Designing a minibinder against a hydrogenase expression/formation protein

The binder covers a mostly helical surface of a hydrogenase expression/formation protein from Gammaproteobacteria, where an exposed tryptophan and small hydrophobic patches lie among charged side chains. All structures and changes in binding described here are computed, and none has been measured.

Target sequence: MSALIDRLTTEQGYPVAKLDTIDDLVAANDFLVLFFTNDPARCPESNDVAVILPELQWAFQNRFQVAVVDRESEQALKKRYPFNQWPALVVLQRGIPLEVISRVRDWAEYRAILEPLLVAGSQSEQPISNTRLS

Starting binder, 71 residues: SPAGGGNMTEEELFELVMEAMERIRAAKSSEEIKRIAEETQKELRGYPETLKKFNKMVDDYLIYMYEKEAQ

This is the structural model for those sequences.
């Protein structure tokens, strides 16, 4: 049991992602980050990630929602959203996996990974044609 | 009437809180952490949502330290 992970849902108010609720979460949130914790007693890095997540979400102006994956749903949801190492953050846009961030990372690395993913305007604005560049 | 410091931006509030957390992480005792937290709480008067975030971050850090020391 981890008090830090529990507080993500009880104090921070992050939803719990279960196999039977994941589609509703995906539908409600353009960007959703799934936090897969494993057993925190055997995976203590999950506490390192748990303490950073609210700060990271704040730094990105709440442009992504976080859901903590229910322990009983972890294996089923890992099959749907694969990753190789624990703990993991799986970044979804409208349910499509954009990136997997495994293990704890430095603050600067989290920002470097997330910033280009969350720049929503680049897709809707037509860059110059690629007829020249290849 | 004055709104109690109601002219800080979200970015300025974020920086204020993160600077306080850096000091808290460098602190040598829970008494020092409490002092830094009380100073920051005074600066956050008028910003109840930011104050709530800050208080949770301090509580989480204390839990985190306790768990790391127990390892």
């Amino acid at each position: 049991m981890s008090a830090l992970i529990d507080r993500l849902t009880t104090e921070q108010g992050y939803p719990v992602a279960k196999l039977d609720t994941i589609d509703d979460l995906v539908a409600a949130n353009d960007f959703l980050v799934l936090f897969f914790t494993n057993d925190p007693a055997r995976c203590p890095e999950s506490n390192d990630v748990a303490v950073i997540l609210p700060e990271l979400q704040w730094a990105f102006q709440n442009r992504f929602q976080v859901a903590v994956v229910d322990r009983e749903s972890e294996q089923a949801l890992k099959k749907r959203y694969p990753f190789n190492q624990w703990p993991a953050l799986v970044v979804l846009q409208r349910g499509i996996p954009l990136e997997v961030i495994s293990r704890v990372r430095d603050w600067a690395e989290y920002r470097a990974i997330l910033e280009p993913l969350l720049v929503a305007g680049s897709q809707s604005e037509q860059p110059i044609s690629n007829t020249r560049l290849s | 009437s004055p709104a109690g410091g109601g002219n800080m931006t979200e970015e300025e509030l974020f920086e204020l809180v993160m600077e306080a957390m850096e000091r808290i992480r460098a602190a040598k005792s829970s008494e020092e952490i409490k002092r830094i937290a009380e100073e920051t709480q005074k600066e956050l008067r008028g910003y109840p949502e930011t104050l709530k975030k800050f208080n949770k971050m301090v509580d989480d850090y204390l839990i985190y330290m306790y768990e790391k020391e127990a390892q």

At the start, binder F14 and V17 in helix 1 and T50, K53 and M57 in helix 3 surround target W58. Further along helix 3, binder D60, I63 and Y64 meet target L4, with D60 forming a salt bridge to target R7 and Y64 a hydrogen bond to target D48. Each candidate makes one change to the current lead, the best binder so far, and is compared with it.

1. Q: Binder Y61, in helix 3, has no steady target contact. How does Y61->W affect predicted binding strength? A: It increases greatly, and this becomes the current lead. The tryptophan rests on target V51 and I52, and covering that hydrophobic patch probably helps. Elsewhere, binder R25 gains contact with target W107, while binder E10 loses its hydrogen bond to target W58.

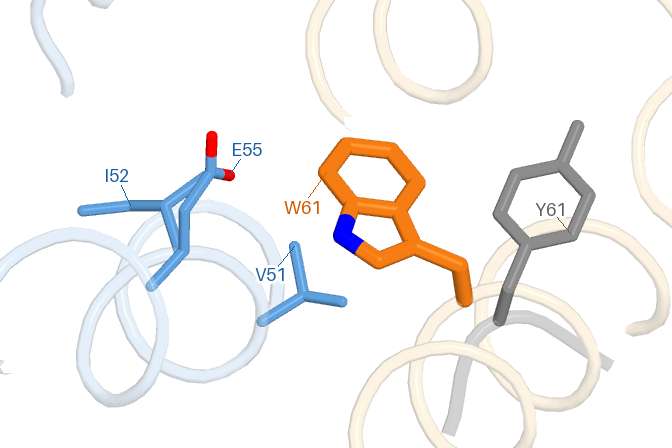
Close-up of Y61->W with target V51, I52 and E55, showing the old side chain in gray, the new one in orange and target residues in blue. Only one of the repeated predictions is pictured each time, with dashes for its possible hydrogen bonds; the text goes by what most predictions agree on, which may be fewer bonds.

2. Q: Binder R25, in helix 1, lies against target W107 and forms a salt bridge with target E55. Does R25->E improve predicted binding? A: No, it declines sharply. The glutamate puts a negative charge near E55, likely turning attraction into repulsion. Binder M21 also loses contact with target E55, and binder W61 with target I52.

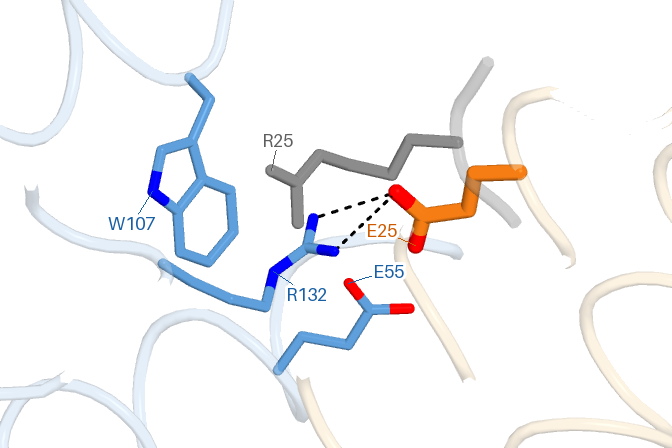
Close-up of R25->E with target E55, W107 and R132.

3. Q: Binder M57, in helix 3, touches target P54, E55 and W58. Should M57->I be kept, cut or treated with indifference? A: Kept; predicted binding improves, making this the current lead. Isoleucine touches the same residues, but its stiffer, branched shape may seat the interface better. Binder F54 now meets target W58, binder F14 reaches target Q61, and binder W61 hydrogen-bonds to target E55, although binder K56 loses side-chain contacts around target E11 and Q12.

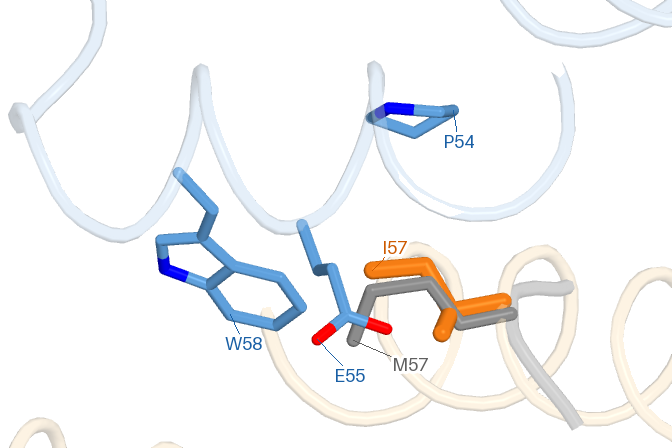
Close-up of M57->I with target P54, E55 and W58.

4. Q: Binder D59, in helix 3, only grazes target R7. Would D59->Q leave predicted binding unaffected? A: Yes, essentially, so the current lead stands. The longer glutamine settles against R7, but this contact seems to add little.

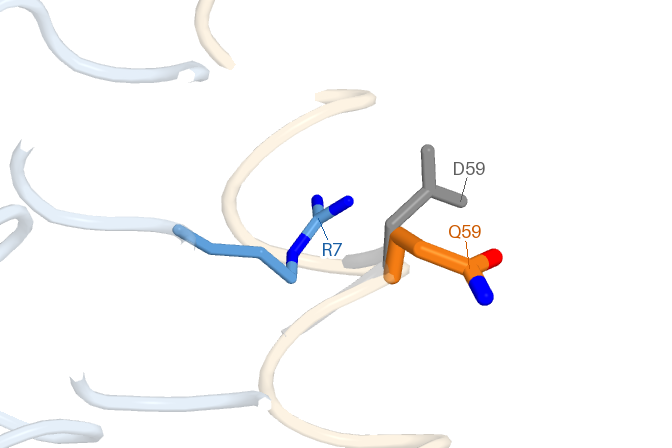
Close-up of D59->Q with target R7.

5. Q: Binder W61 covers target V51 and I52 and hydrogen-bonds to target E55. What happens to modelled binding with W61->M? A: It likely stays put, and the tryptophan remains. Methionine keeps only the V51 contact, suggesting that the other two are dispensable in this design.

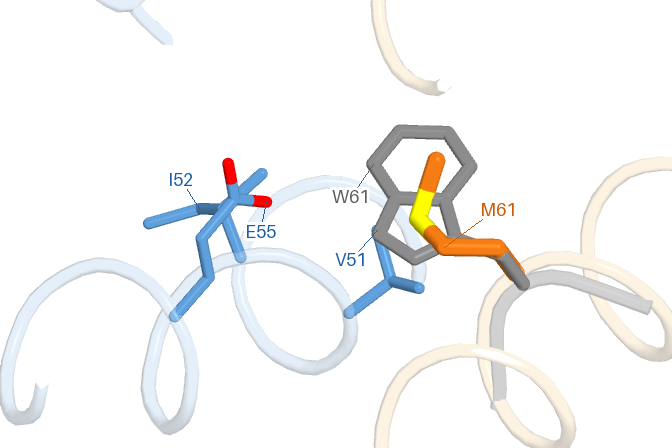
Close-up of W61->M with target V51, I52 and E55.

6. Q: Binder T50, in helix 3, leans on target W58. Would T50->Q loosen the predicted grip? A: No, it stays about the same, and the change is not adopted. Glutamine also leans on the ring, so either polar side chain apparently serves.

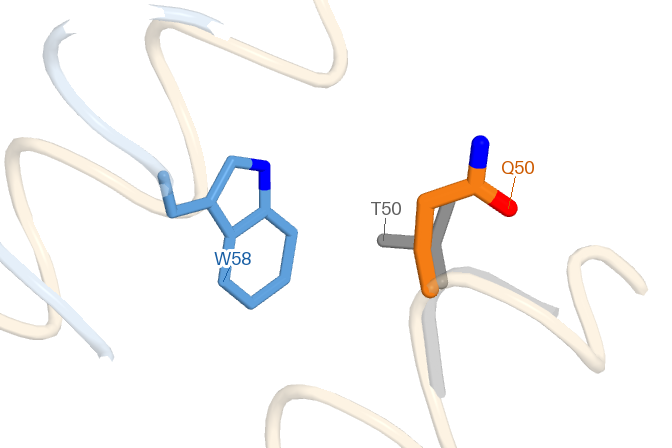
Close-up of T50->Q with target W58.

7. Q: Binder W61 contacts target V51, I52 and E55. What is the impact of W61->H on predicted binding strength? A: It is roughly unaffected, so tryptophan stays. Histidine loses I52 but touches V51 and keeps a hydrogen bond to E55. Reaching V51 may be what counts, since tryptophan, methionine and histidine all do so and the original tyrosine does not.

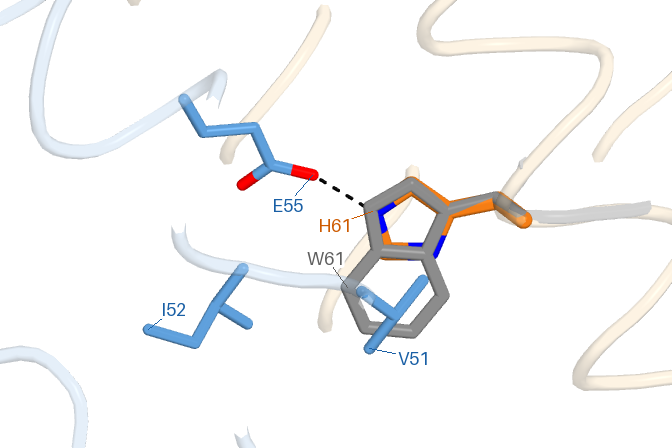
Close-up of W61->H with target V51, I52 and E55.

8. Q: Binder R25 still pairs with target E55 and touches target W107. Does R25->E improve predicted binding now that the current lead carries I57? A: No, it declines. Glutamate holds on to W107 this time, but the salt bridge is gone, which probably explains the drop.

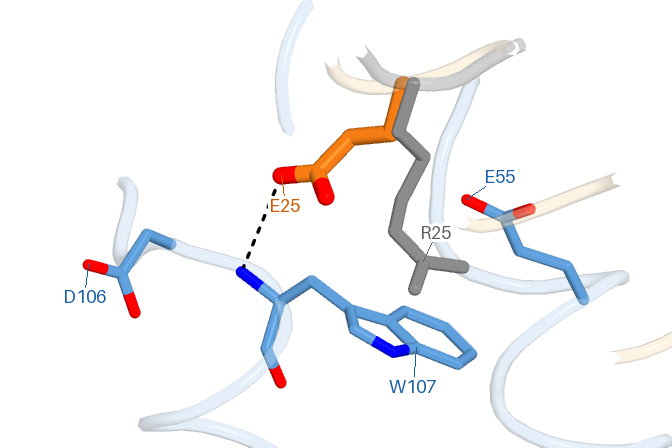
Close-up of R25->E with target E55, D106 and W107.

9. Q: R25->Q puts a neutral amide in place of the binder arginine that meets target E55 and W107. Keep, cut or indifferent? A: Cut; predicted binding worsens greatly. Glutamine touches target D106 and W107 and hydrogen-bonds to the backbone of target R105 and W107, yet this apparently cannot replace the salt bridge. Binder K56 also loses its hydrogen bond to the backbone of target E11.

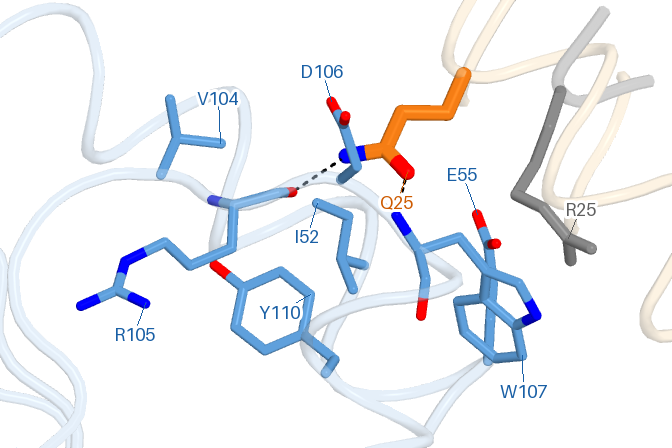
Close-up of R25->Q with target I52, E55, V104, R105, D106, W107 and Y110.

10. Q: Binder K68, in helix 3, makes no lasting contact with the target. Is predicted binding unaffected by K68->R? A: Yes, essentially, and lysine stays. Arginine finds no steady partner either, so the swap probably leaves the interface undisturbed.

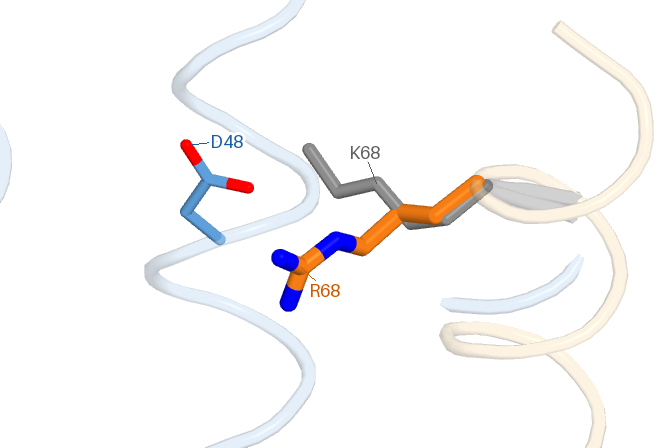
Close-up of K68->R with target D48.

11. Q: Binder K53, in helix 3, lies along target W58. What happens to computed binding in the K53->L candidate? A: It likely goes down, so the change is dropped. Leucine still touches W58, and the contacts alone do not explain the loss. A long, positively charged side chain may suit the aromatic ring better.

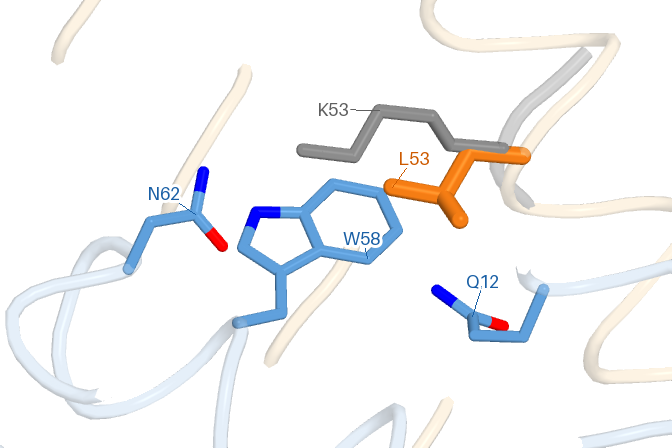
Close-up of K53->L with target Q12, W58 and N62.

12. Q: Binder I63, in helix 3, rests on target L4 and R7. Would I63->V lose grip in the prediction? A: No, its grip is much the same, and the current lead stands. The shorter valine keeps L4 but gives up R7, while binder D60 loses contact with L4. Both lost contacts appear minor.

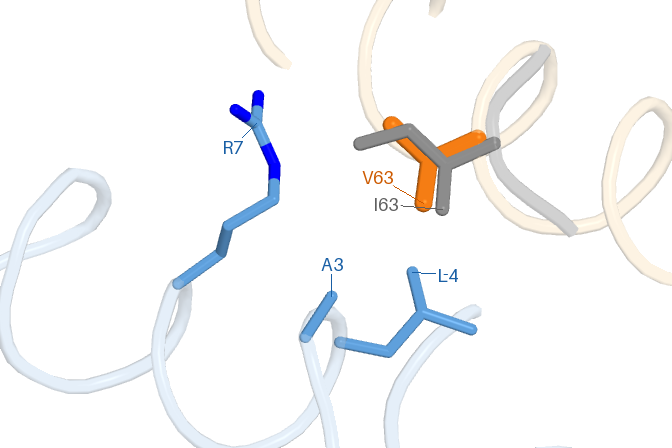
Close-up of I63->V with target A3, L4 and R7.

13. Q: Binder D59 just brushes target R7. How does D59->N affect predicted binding strength? A: It is about the same, so aspartate stays. Asparagine is equally loose against R7, suggesting that the negative charge here contributes little.

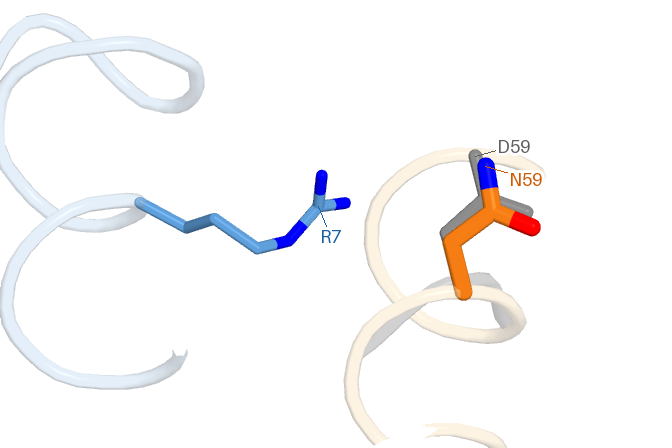
Close-up of D59->N with target R7.

14. Q: Binder K68 has no steady partner on the target. Does K68->I improve modelled binding? A: No, it is on a par, and the current lead is unchanged. Isoleucine also stays clear of the target, which likely explains why charge matters so little here.

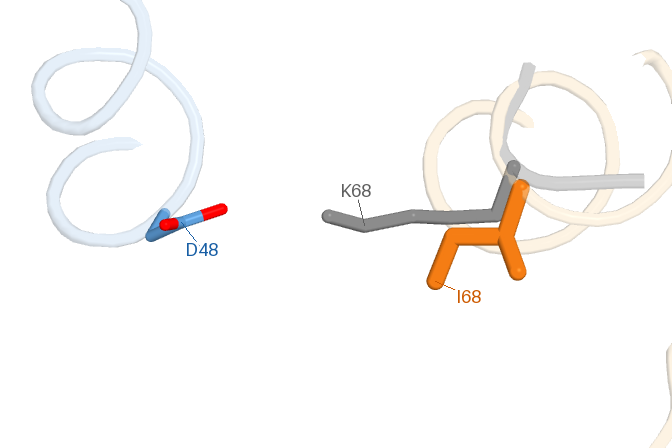
Close-up of K68->I with target D48.

15. Q: Binder D60, in helix 3, touches target L4 and forms a salt bridge with target R7. What is the call on D60->L? A: Indifferent; predicted binding is flat, and aspartate stays. Leucine nestles against target L4, R7, Q12 and P54, and this broader packing may offset the lost salt bridge.

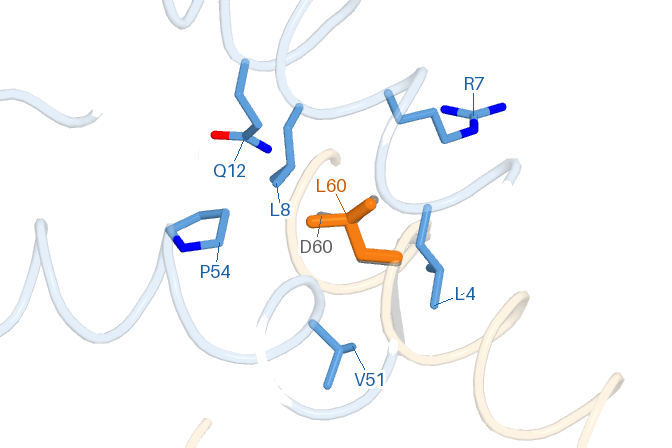
Close-up of D60->L with target L4, R7, L8, Q12, V51 and P54.

16. Q: Binder K53 rests against target W58. Would K53->R leave predicted binding unaffected? A: Yes, essentially, so lysine remains. Arginine keeps W58 and adds a hydrogen bond to target N62 without evident benefit. That it succeeds in matching lysine, where leucine falls short, fits a preference for a long, positive side chain.

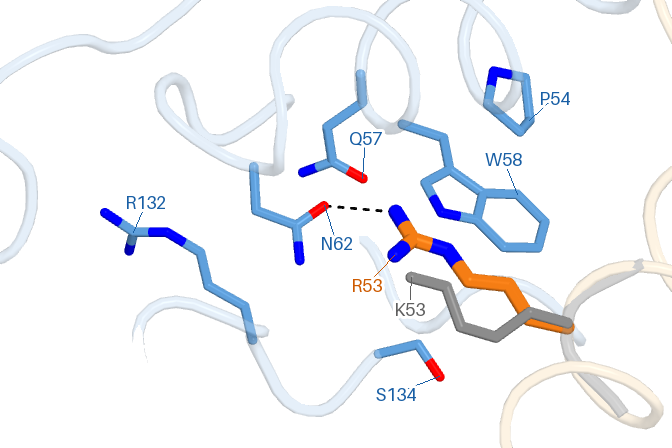
Close-up of K53->R with target P54, Q57, W58, N62, R132 and S134.

17. Q: Binder R25 spans target E55 and W107. What happens to predicted binding with R25->W? A: It goes far down, and arginine stays. Tryptophan touches target I52, D106, W107 and Y110 and hydrogen-bonds to E55, while binder K56 loses its backbone bond to target E11. As with glutamate and glutamine, the missing salt bridge is the likely cause, despite the wider contact.

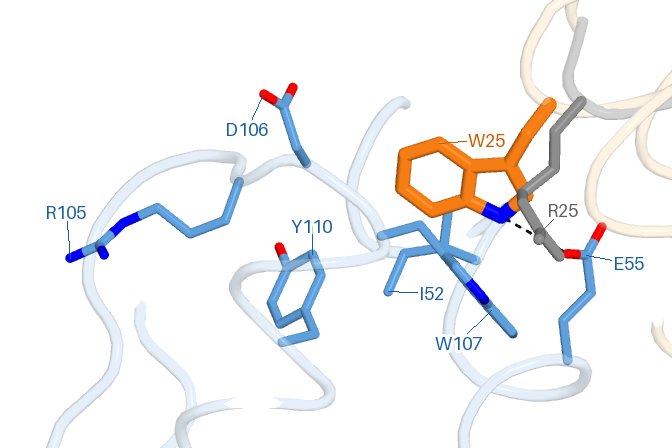
Close-up of R25->W with target I52, E55, R105, D106, W107 and Y110.

18. Q: Binder I63 sits against target L4 and R7. Would I63->L loosen the modelled grip? A: No, it holds about level, and isoleucine stays. Like valine, leucine keeps only L4, so a hydrophobic contact there seems sufficient.

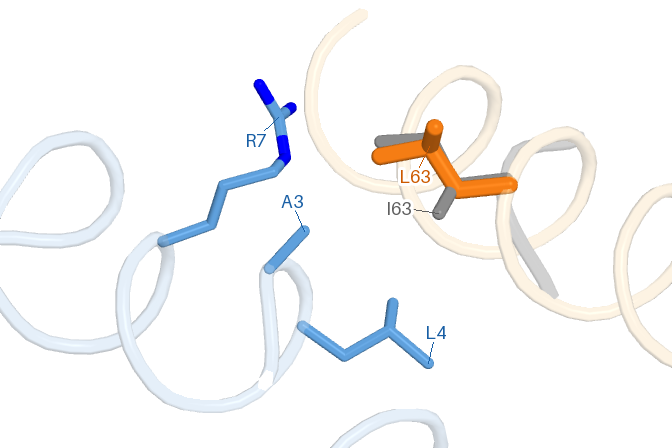
Close-up of I63->L with target A3, L4 and R7.

The best design overall carries Y61->W + M57->I. It is predicted to bind far better than the starting binder, and its interface is modelled with confidence.

Final binder: SPAGGGNMTEEELFELVMEAMERIRAAKSSEEIKRIAEETQKELRGYPETLKKFNKIVDDWLIYMYEKEAQ

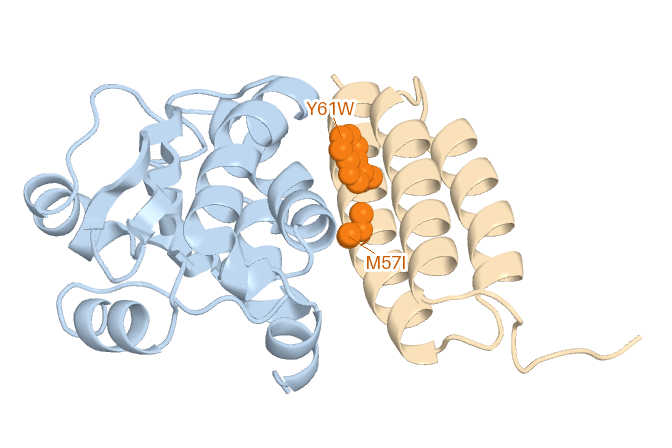
The whole final complex, with the target in pale blue, the binder in pale orange and the side chains that differ from the start as orange spheres.

The predictions favor a binder that surrounds target W58, here using F14, V17, M18, M21, T50, K53, F54 and I57. In that group, isoleucine is preferred to methionine at 57, and lysine or arginine to leucine at 53. Binder position 61 does best with a side chain that reaches target V51, whether tryptophan, methionine or histidine, and position 25 with an arginine that pairs with target E55.

Around target L4 and R7 the predictions are more permissive, accepting aspartate or leucine at binder position 60 and isoleucine, valine or leucine at 63. Binder Y64 also contacts target L4, D48 and V51, though its contribution is untested. Binder positions 50, 59 and 68 tolerate every change tried. The things to avoid are tyrosine at 61, leucine at 53 and, above all, trading away the positive charge at 25, even for a side chain that touches more of the target.